Target, CENP-V/GFA domain-containing protein from the Asgard group: MVDITINYLDCCDKPSLYTVKVIYESNHDLESLRICRNCGAYWFYRFHEYVSFYGDDDITVWYSPLTKDEAERIENAEDRPELSFLKNRESFMEDSQGVKKVKGQPDFPWS

Starting minibinder: PPRLVSALRRLLRELLRRRRGVRVRIYAYKGNNGYEFYFDFDPDYPPTKEYNFEIKLELYRYLREFAKEHGVRFKFRFQ

In silico complex, binder last:
Amino acid sequence: MVDITINYLDCCDKPSLYTVKVIYESNHDLESLRICRNCGAYWFYRFHEYVSFYGDDDITVWYSPLTKDEAERIENAEDRPELSFLKNRESFMEDSQGVKKVKGQPDFPWS
Amino acid sequence: PPRLVSALRRLLRELLRRRRGVRVRIYAYKGNNGYEFYFDFDPDYPPTKEYNFEIKLELYRYLREFAKEHGVRFKFRFQ
């Protein structure tokens, strides 16, 4: 089987993200600032794992594009930065049903 | 069944060949709703939580296809 890449990101022909900074992490959540190694676009990444006692576990991820200024503010923040500016940002969401464009990071438990 | 576990192990070895420092063990149990697969990460080096989440996400993407093909379910467990 060939490796799966995240081709649905639209910053370039073959997005390959590298983590610049972990912003927040817990046992089921991750937020990070990422940069595409091929084109230099910045992305805000969220990961959430839904653990079910009776049903299937599920994973949802979100990718929100950032401007360079926004990425620098996130990188330079000492704590988890204020992220309300992403509320209406056109973003990509992937879960068990596939990938879709969304506004912000819907269904994330604390947003 | 042993054939499904062997097929899954082959797939995972190929997927993880480039990700040194992490081994993944697979446990399979027959439950009321078919087979459930549990994954245990056994790192040679202590990976970051982010690295473990990236591995888990890649596995989840591959397991969607495997689950559709074989009609099975899966769960992630750390041991």

All structures and changes in binding here come from computation, not measurement.

## Design 1

Ala28Val, Tyr60Trp and Lys75His together give the binder a predicted gain. On helix 2, Trp60 gives up tyrosine's hydrogen bond to target Asp58, but its broader ring reaches target Glu94 and Asp95 as well as Ile59 and Ser96. On strand 3, His75 hydrogen-bonds to target Asp56, which lysine only grazed, and neighboring Phe76 gains a backbone hydrogen bond with target Asp57. Val28, on strand 1, has no lasting contact, like the alanine before it. The credit cannot be divided, and all three substitutions enter the current lead.

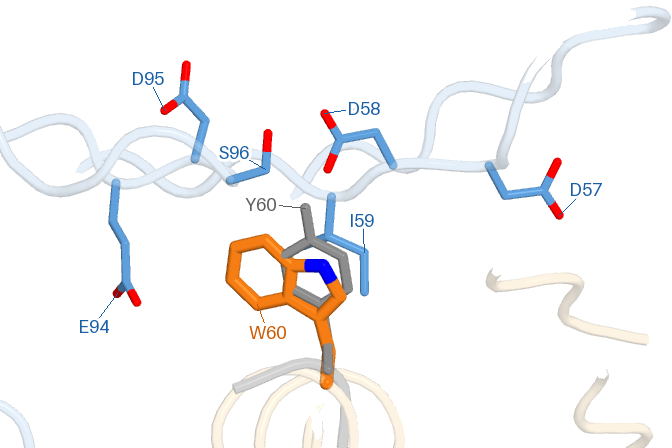
Tyr60Trp, with the old side chain gray, the new one orange and target residues, including Asp58, Ile59 and Glu94, blue. Throughout, dashed lines are the polar contacts of just the one model drawn; the text follows the consensus of the predictions, so the two can differ.

## Design 2

Leu57Met brings a large predicted loss. Leu57, on helix 2, rests against target Val61, whereas the methionine variant cannot be placed reliably. This hydrophobic spot may suit branched leucine better than a longer, more flexible chain.

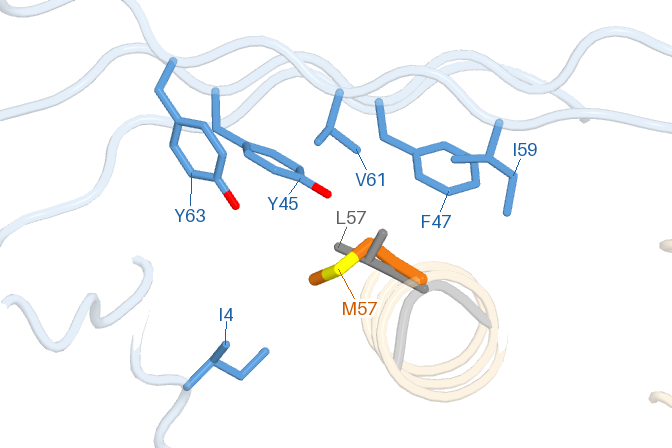
Leu57Met near target Phe47, Ile59 and Val61.

## Design 3

With Glu50His, Lys56Tyr and Tyr62Met, the design is far less likely to bind, by the model. In the current lead's helix 2, Glu50 forms a salt bridge with target Arg34 and a hydrogen bond to Thr19, Lys56 pairs with target Glu49, and Tyr62 touches target Val2 and Ile4. The variant's placement is uncertain. Removing two paired charges is a plausible cause, though no substitution is isolated.

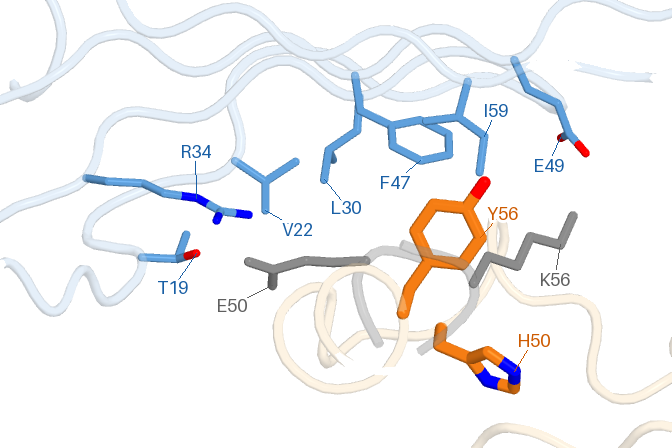
Glu50His and Lys56Tyr overlaid on the earlier pose, near target Thr19, Arg34 and Glu49.

## Design 4

Arg61Val alone causes a large predicted loss. From helix 2, Arg61 touches target Ile4, hydrogen-bonds to Tyr63 and forms a salt bridge with Glu94. Short, nonpolar valine can supply neither polar interaction, which probably explains why no convincing complex emerges.

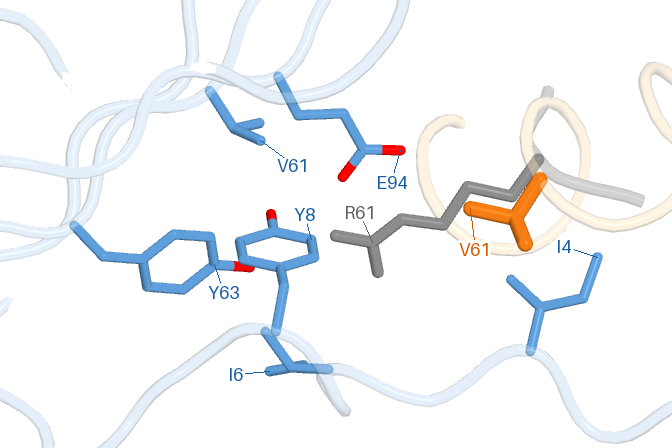
Arg61Val overlaid on the earlier pose, near target Ile4, Tyr63 and Glu94.

## Design 5

A large predicted loss follows Glu14Arg with Lys56Met. Glu14, on helix 1, has no persistent target contact, while binder Lys56 pairs with target Glu49. Methionine offers similar length without the charge, making it the likelier cause, but the variant has no dependable pose and Arg14 may contribute.

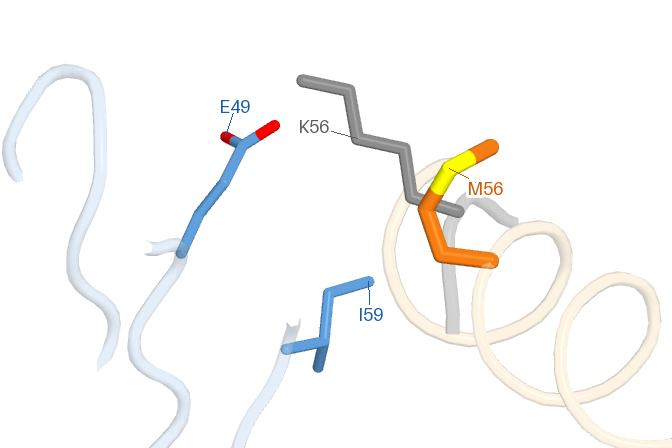
Lys56Met overlaid on the earlier pose, near target Glu49 and Ile59.

## Design 6

Phe53Trp makes the design less likely to bind, by the model. Phe53, on helix 2, nestles among target Asn27, His28, Asp29, Leu30 and Phe47. The larger indole may fit this site poorly, although its own contacts are unresolved.

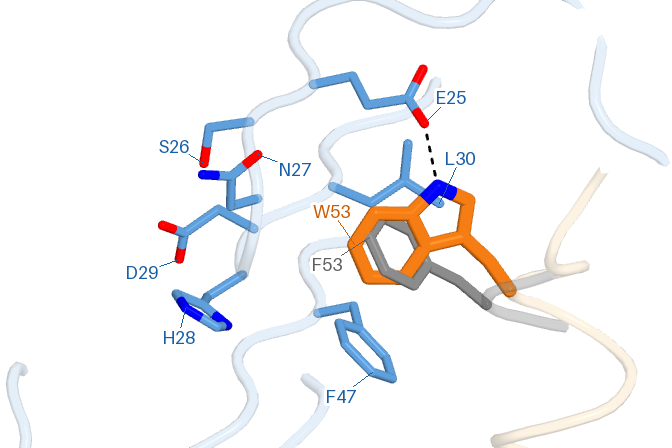
Phe53Trp among target Asn27, His28, Leu30 and Phe47.

## Design 7

For Lys49His, the result is a predicted loss. Lys49, on helix 2, lies against target Glu25 and hydrogen-bonds to Asn27. Histidine is shorter and mostly uncharged, so it may serve this acidic, polar patch less well; the variant's pose is too uncertain to confirm that.

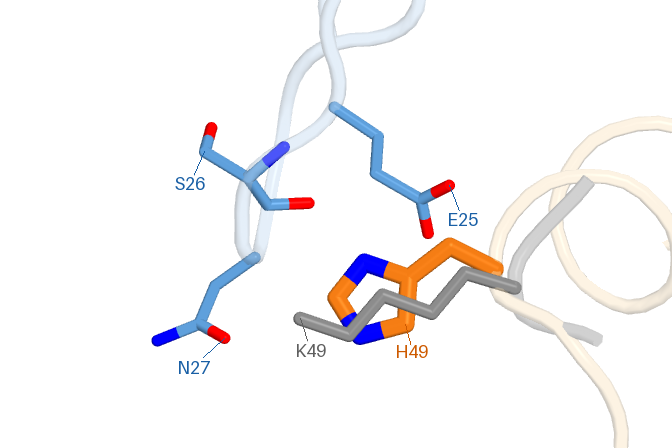
Lys49His beside target Glu25, Ser26 and Asn27.

## Design 8

Combining Glu54Leu, Arg64His and Phe78His produces a large predicted loss. On the current lead's helix 2, Glu54 bonds with target Arg34 and Tyr45, and Arg64 with target Glu94 and the Asp95 backbone. Phe78, on strand 3, leans on target Asp57 and Ile59. The variant cannot be positioned with confidence. Two salt bridges and a hydrophobic contact are at risk together, so the blame cannot be assigned.

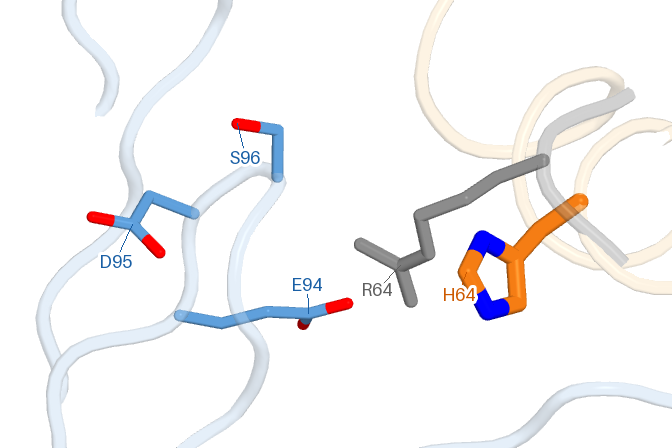
Arg64His overlaid on the earlier pose, near target Glu94, Asp95 and Ser96.

## Design 9

Glu14Ile, Glu50Leu and Arg64Gln leave the design much less likely to bind, by the model. Binder position 14 has no steady contact to lose, but the other substitutions remove the charges that pair with target Arg34 and Glu94. Leucine also cannot replace the side-chain hydrogen bond to target Thr19. These losses may explain the lack of a reliable pose.

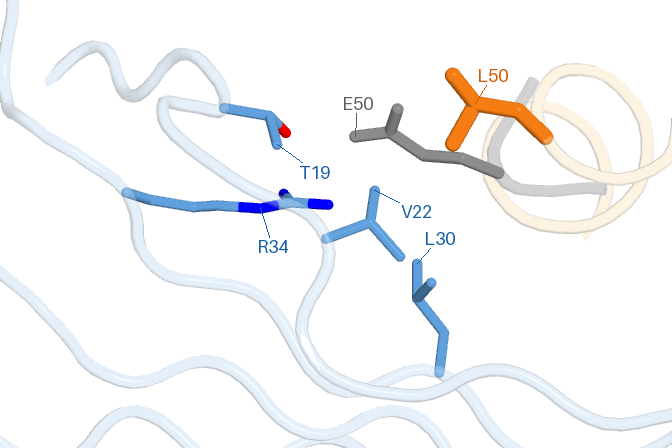
Glu50Leu overlaid on the earlier pose, near target Thr19, Leu30 and Arg34.

## Design 10

Pairing Glu50Asp with His75Pro gives a large predicted loss. Aspartate keeps the charge but may fall short of target Thr19 and Arg34. Proline removes the histidine that hydrogen-bonds to target Asp56 and could distort the binder's strand 3. With the new contacts undetermined, either or both could be responsible.

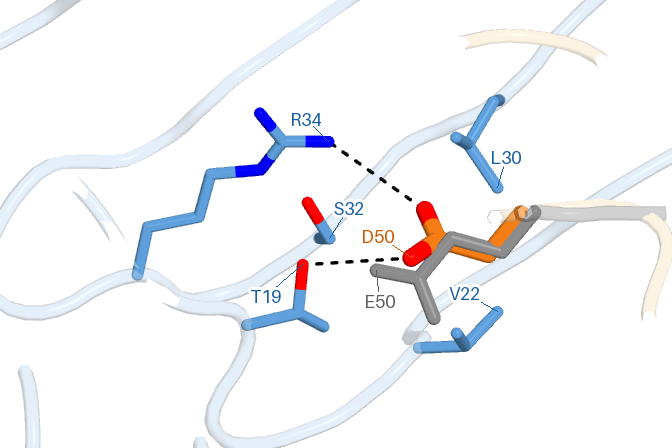
Glu50Asp near target Thr19, Val22 and Arg34.

## Design 11

Arg18Leu, Phe53Tyr and Trp60Phe add up to a large predicted loss. Arg18, on helix 1, only brushes target Met1. Tyr53 adds a hydroxyl to a ring that sat against target Leu30 and Phe47, while Phe60 shrinks the ring that spanned target Ile59 and Glu94 to Ser96. The aromatic substitutions seem the likelier causes, but there is no trustworthy pose to check.

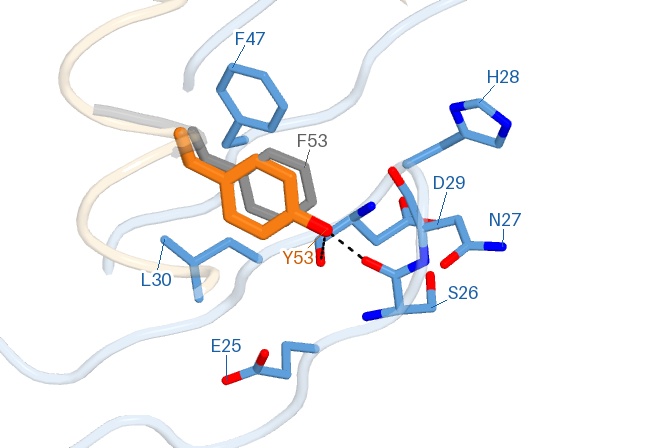
Phe53Tyr among target Asn27, His28, Leu30 and Phe47.

## Design 12

Phe76Ser leaves predicted binding about unchanged. Ser76 only skims target Asp57, and the backbone hydrogen bonds to that residue from binder positions 76 and 78 disappear. The contacts do not explain why this costs so little, though the phenyl ring appears dispensable. Design 1 remains the current lead.

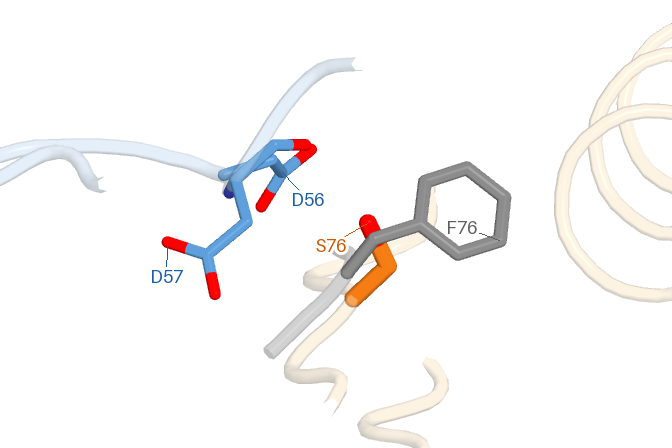
Phe76Ser beside target Asp56 and Asp57.

## Design 13

Gly34Ile yields a predicted gain. Neither residue, on the binder's strand 2, keeps contact with the target, so the contacts offer no explanation. Replacing flexible glycine with a β-branched residue may steady the binder's sheet. The substitution joins the current lead.

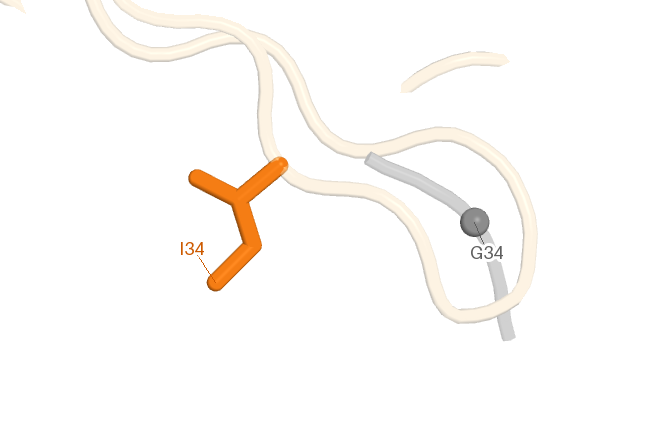
Gly34Ile with the old binder overlaid on the new pose and no target residue near enough to draw.

## Design 14

With Glu50Trp, Arg64Lys and Lys68Leu, all on helix 2, the design is far less likely to bind, by the model. Trp50 touches target Thr19, Val22 and Leu30 and makes a backbone hydrogen bond with Glu25, but loses glutamate's hydrogen bond to Thr19. The salt bridge from Glu50 to target Arg34 is already absent in the current lead. Lys64 keeps arginine's bonds to target Glu94 and Asp95 but loses touch with Ser96, and binder position 68 has no stable contact either way. These modest shifts do not clearly explain so large a loss.

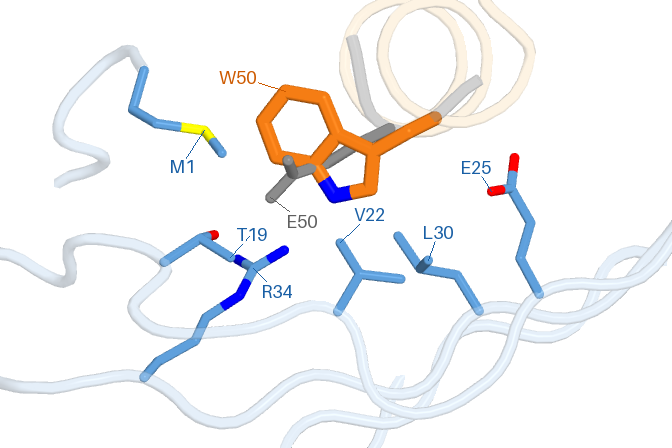
Glu50Trp near target Thr19, Val22, Glu25 and Leu30.

## Design 15

A predicted gain comes from Ala67Lys with Phe76Ala. On helix 2, Lys67 forms a salt bridge with target Asp56, where alanine had no lasting contact. Ala76 retains a backbone hydrogen bond to target Asp57 without the ring's packing. Elsewhere, binder Lys56 gains a salt bridge with target Asp57, and binder Arg64 parts from target Ser96. Better charge pairing with this acidic loop may be the reason, though neither substitution is tested alone. Both pass into the current lead.

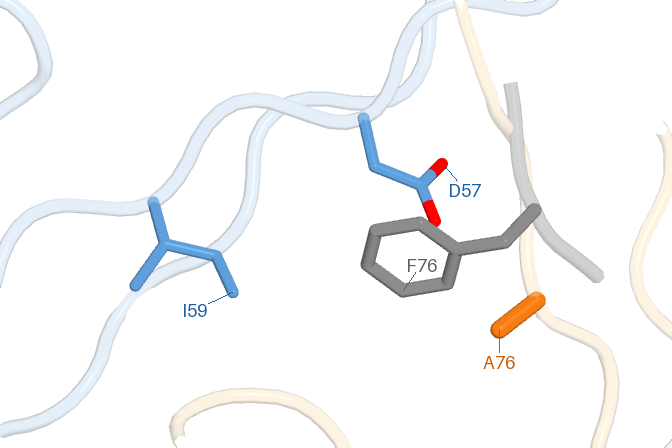
Phe76Ala beside target Asp57 and Ile59.

## Design 16

Gly31Glu, Asn52Lys and Arg77Lys make the design more likely to bind, by the model. Positions 31 (strand 1) and 52 (helix 2) have no regular target contact before or after. On strand 3, Lys77 hydrogen-bonds to the backbone of target Ser52 and Gly55 and rests on Asp57, where arginine made no steady contact.

Binder Glu50 regains its salt bridge with target Arg34, Trp60 hydrogen-bonds to target Asp58, and Arg64 adds packing against target Glu94. Meanwhile, binder Glu54 loses its bond to target Tyr45, and Lys56 leaves target Asp57. Lysine may fit the loop better at position 77, but the gain belongs to the three substitutions together, and all are kept.

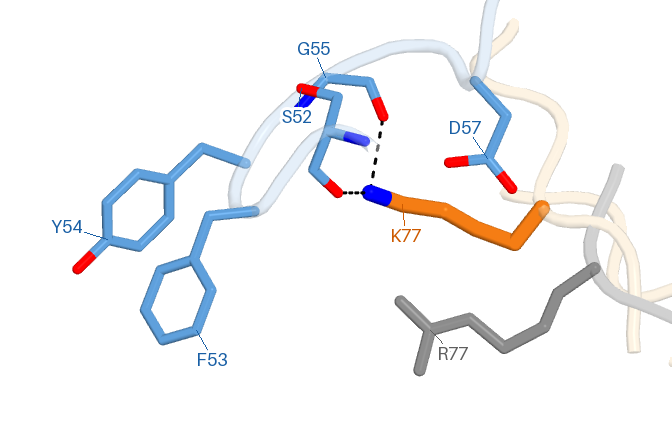
Arg77Lys with the old binder overlaid on the new pose, near target Ser52, Gly55 and Asp57.

## What the predictions favor

Design 16 is the best overall, a large predicted gain over the start.

Final sequence: PPRLVSALRRLLRELLRRRRGVRVRIYVYKENNIYEFYFDFDPDYPPTKEYKFEIKLELWRYLREFKKEHGVRFHAKFQ

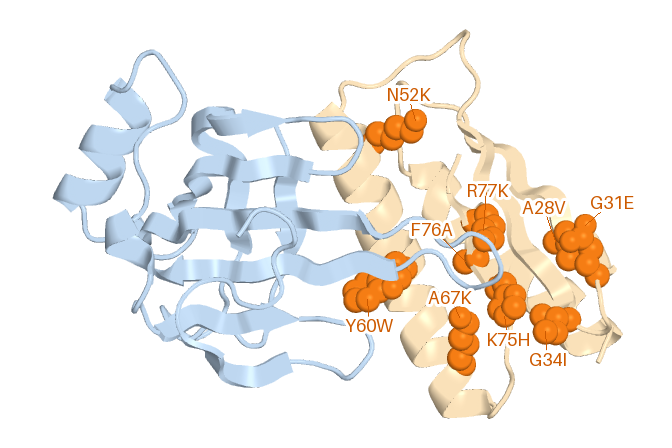
The final complex, with the target pale blue, the binder pale orange and side chains that differ from the start as orange spheres.

The binder's helix 2 carries most of the modelled interface. Single substitutions give the clearest preferences: Leu57 against target Val61, Arg61 reaching target Tyr63 and Glu94, Phe53 beside target Leu30 and Phe47, and Lys49 by target Glu25. Combined substitutions suggest, less firmly, a long acidic Glu50 for target Thr19 and Arg34, a broad Trp60 over target Ile59, and positive Lys56, Arg64 and Lys67 opposite target Glu49, Glu94 and Asp56, respectively.

The binder's strand 3 meets the target loop from Ser52 to Asp57. Here the favored designs use polar His75 and Lys77, plus backbone hydrogen bonds at positions 76 and 78, and a small side chain suffices at 76. Away from the interface, isoleucine is preferred to glycine at binder position 34.

The predictions argue against enlarging the ring at binder position 53, exchanging Leu57 for methionine, or shortening and neutralizing the charged side chains with which helix 2 reaches the target.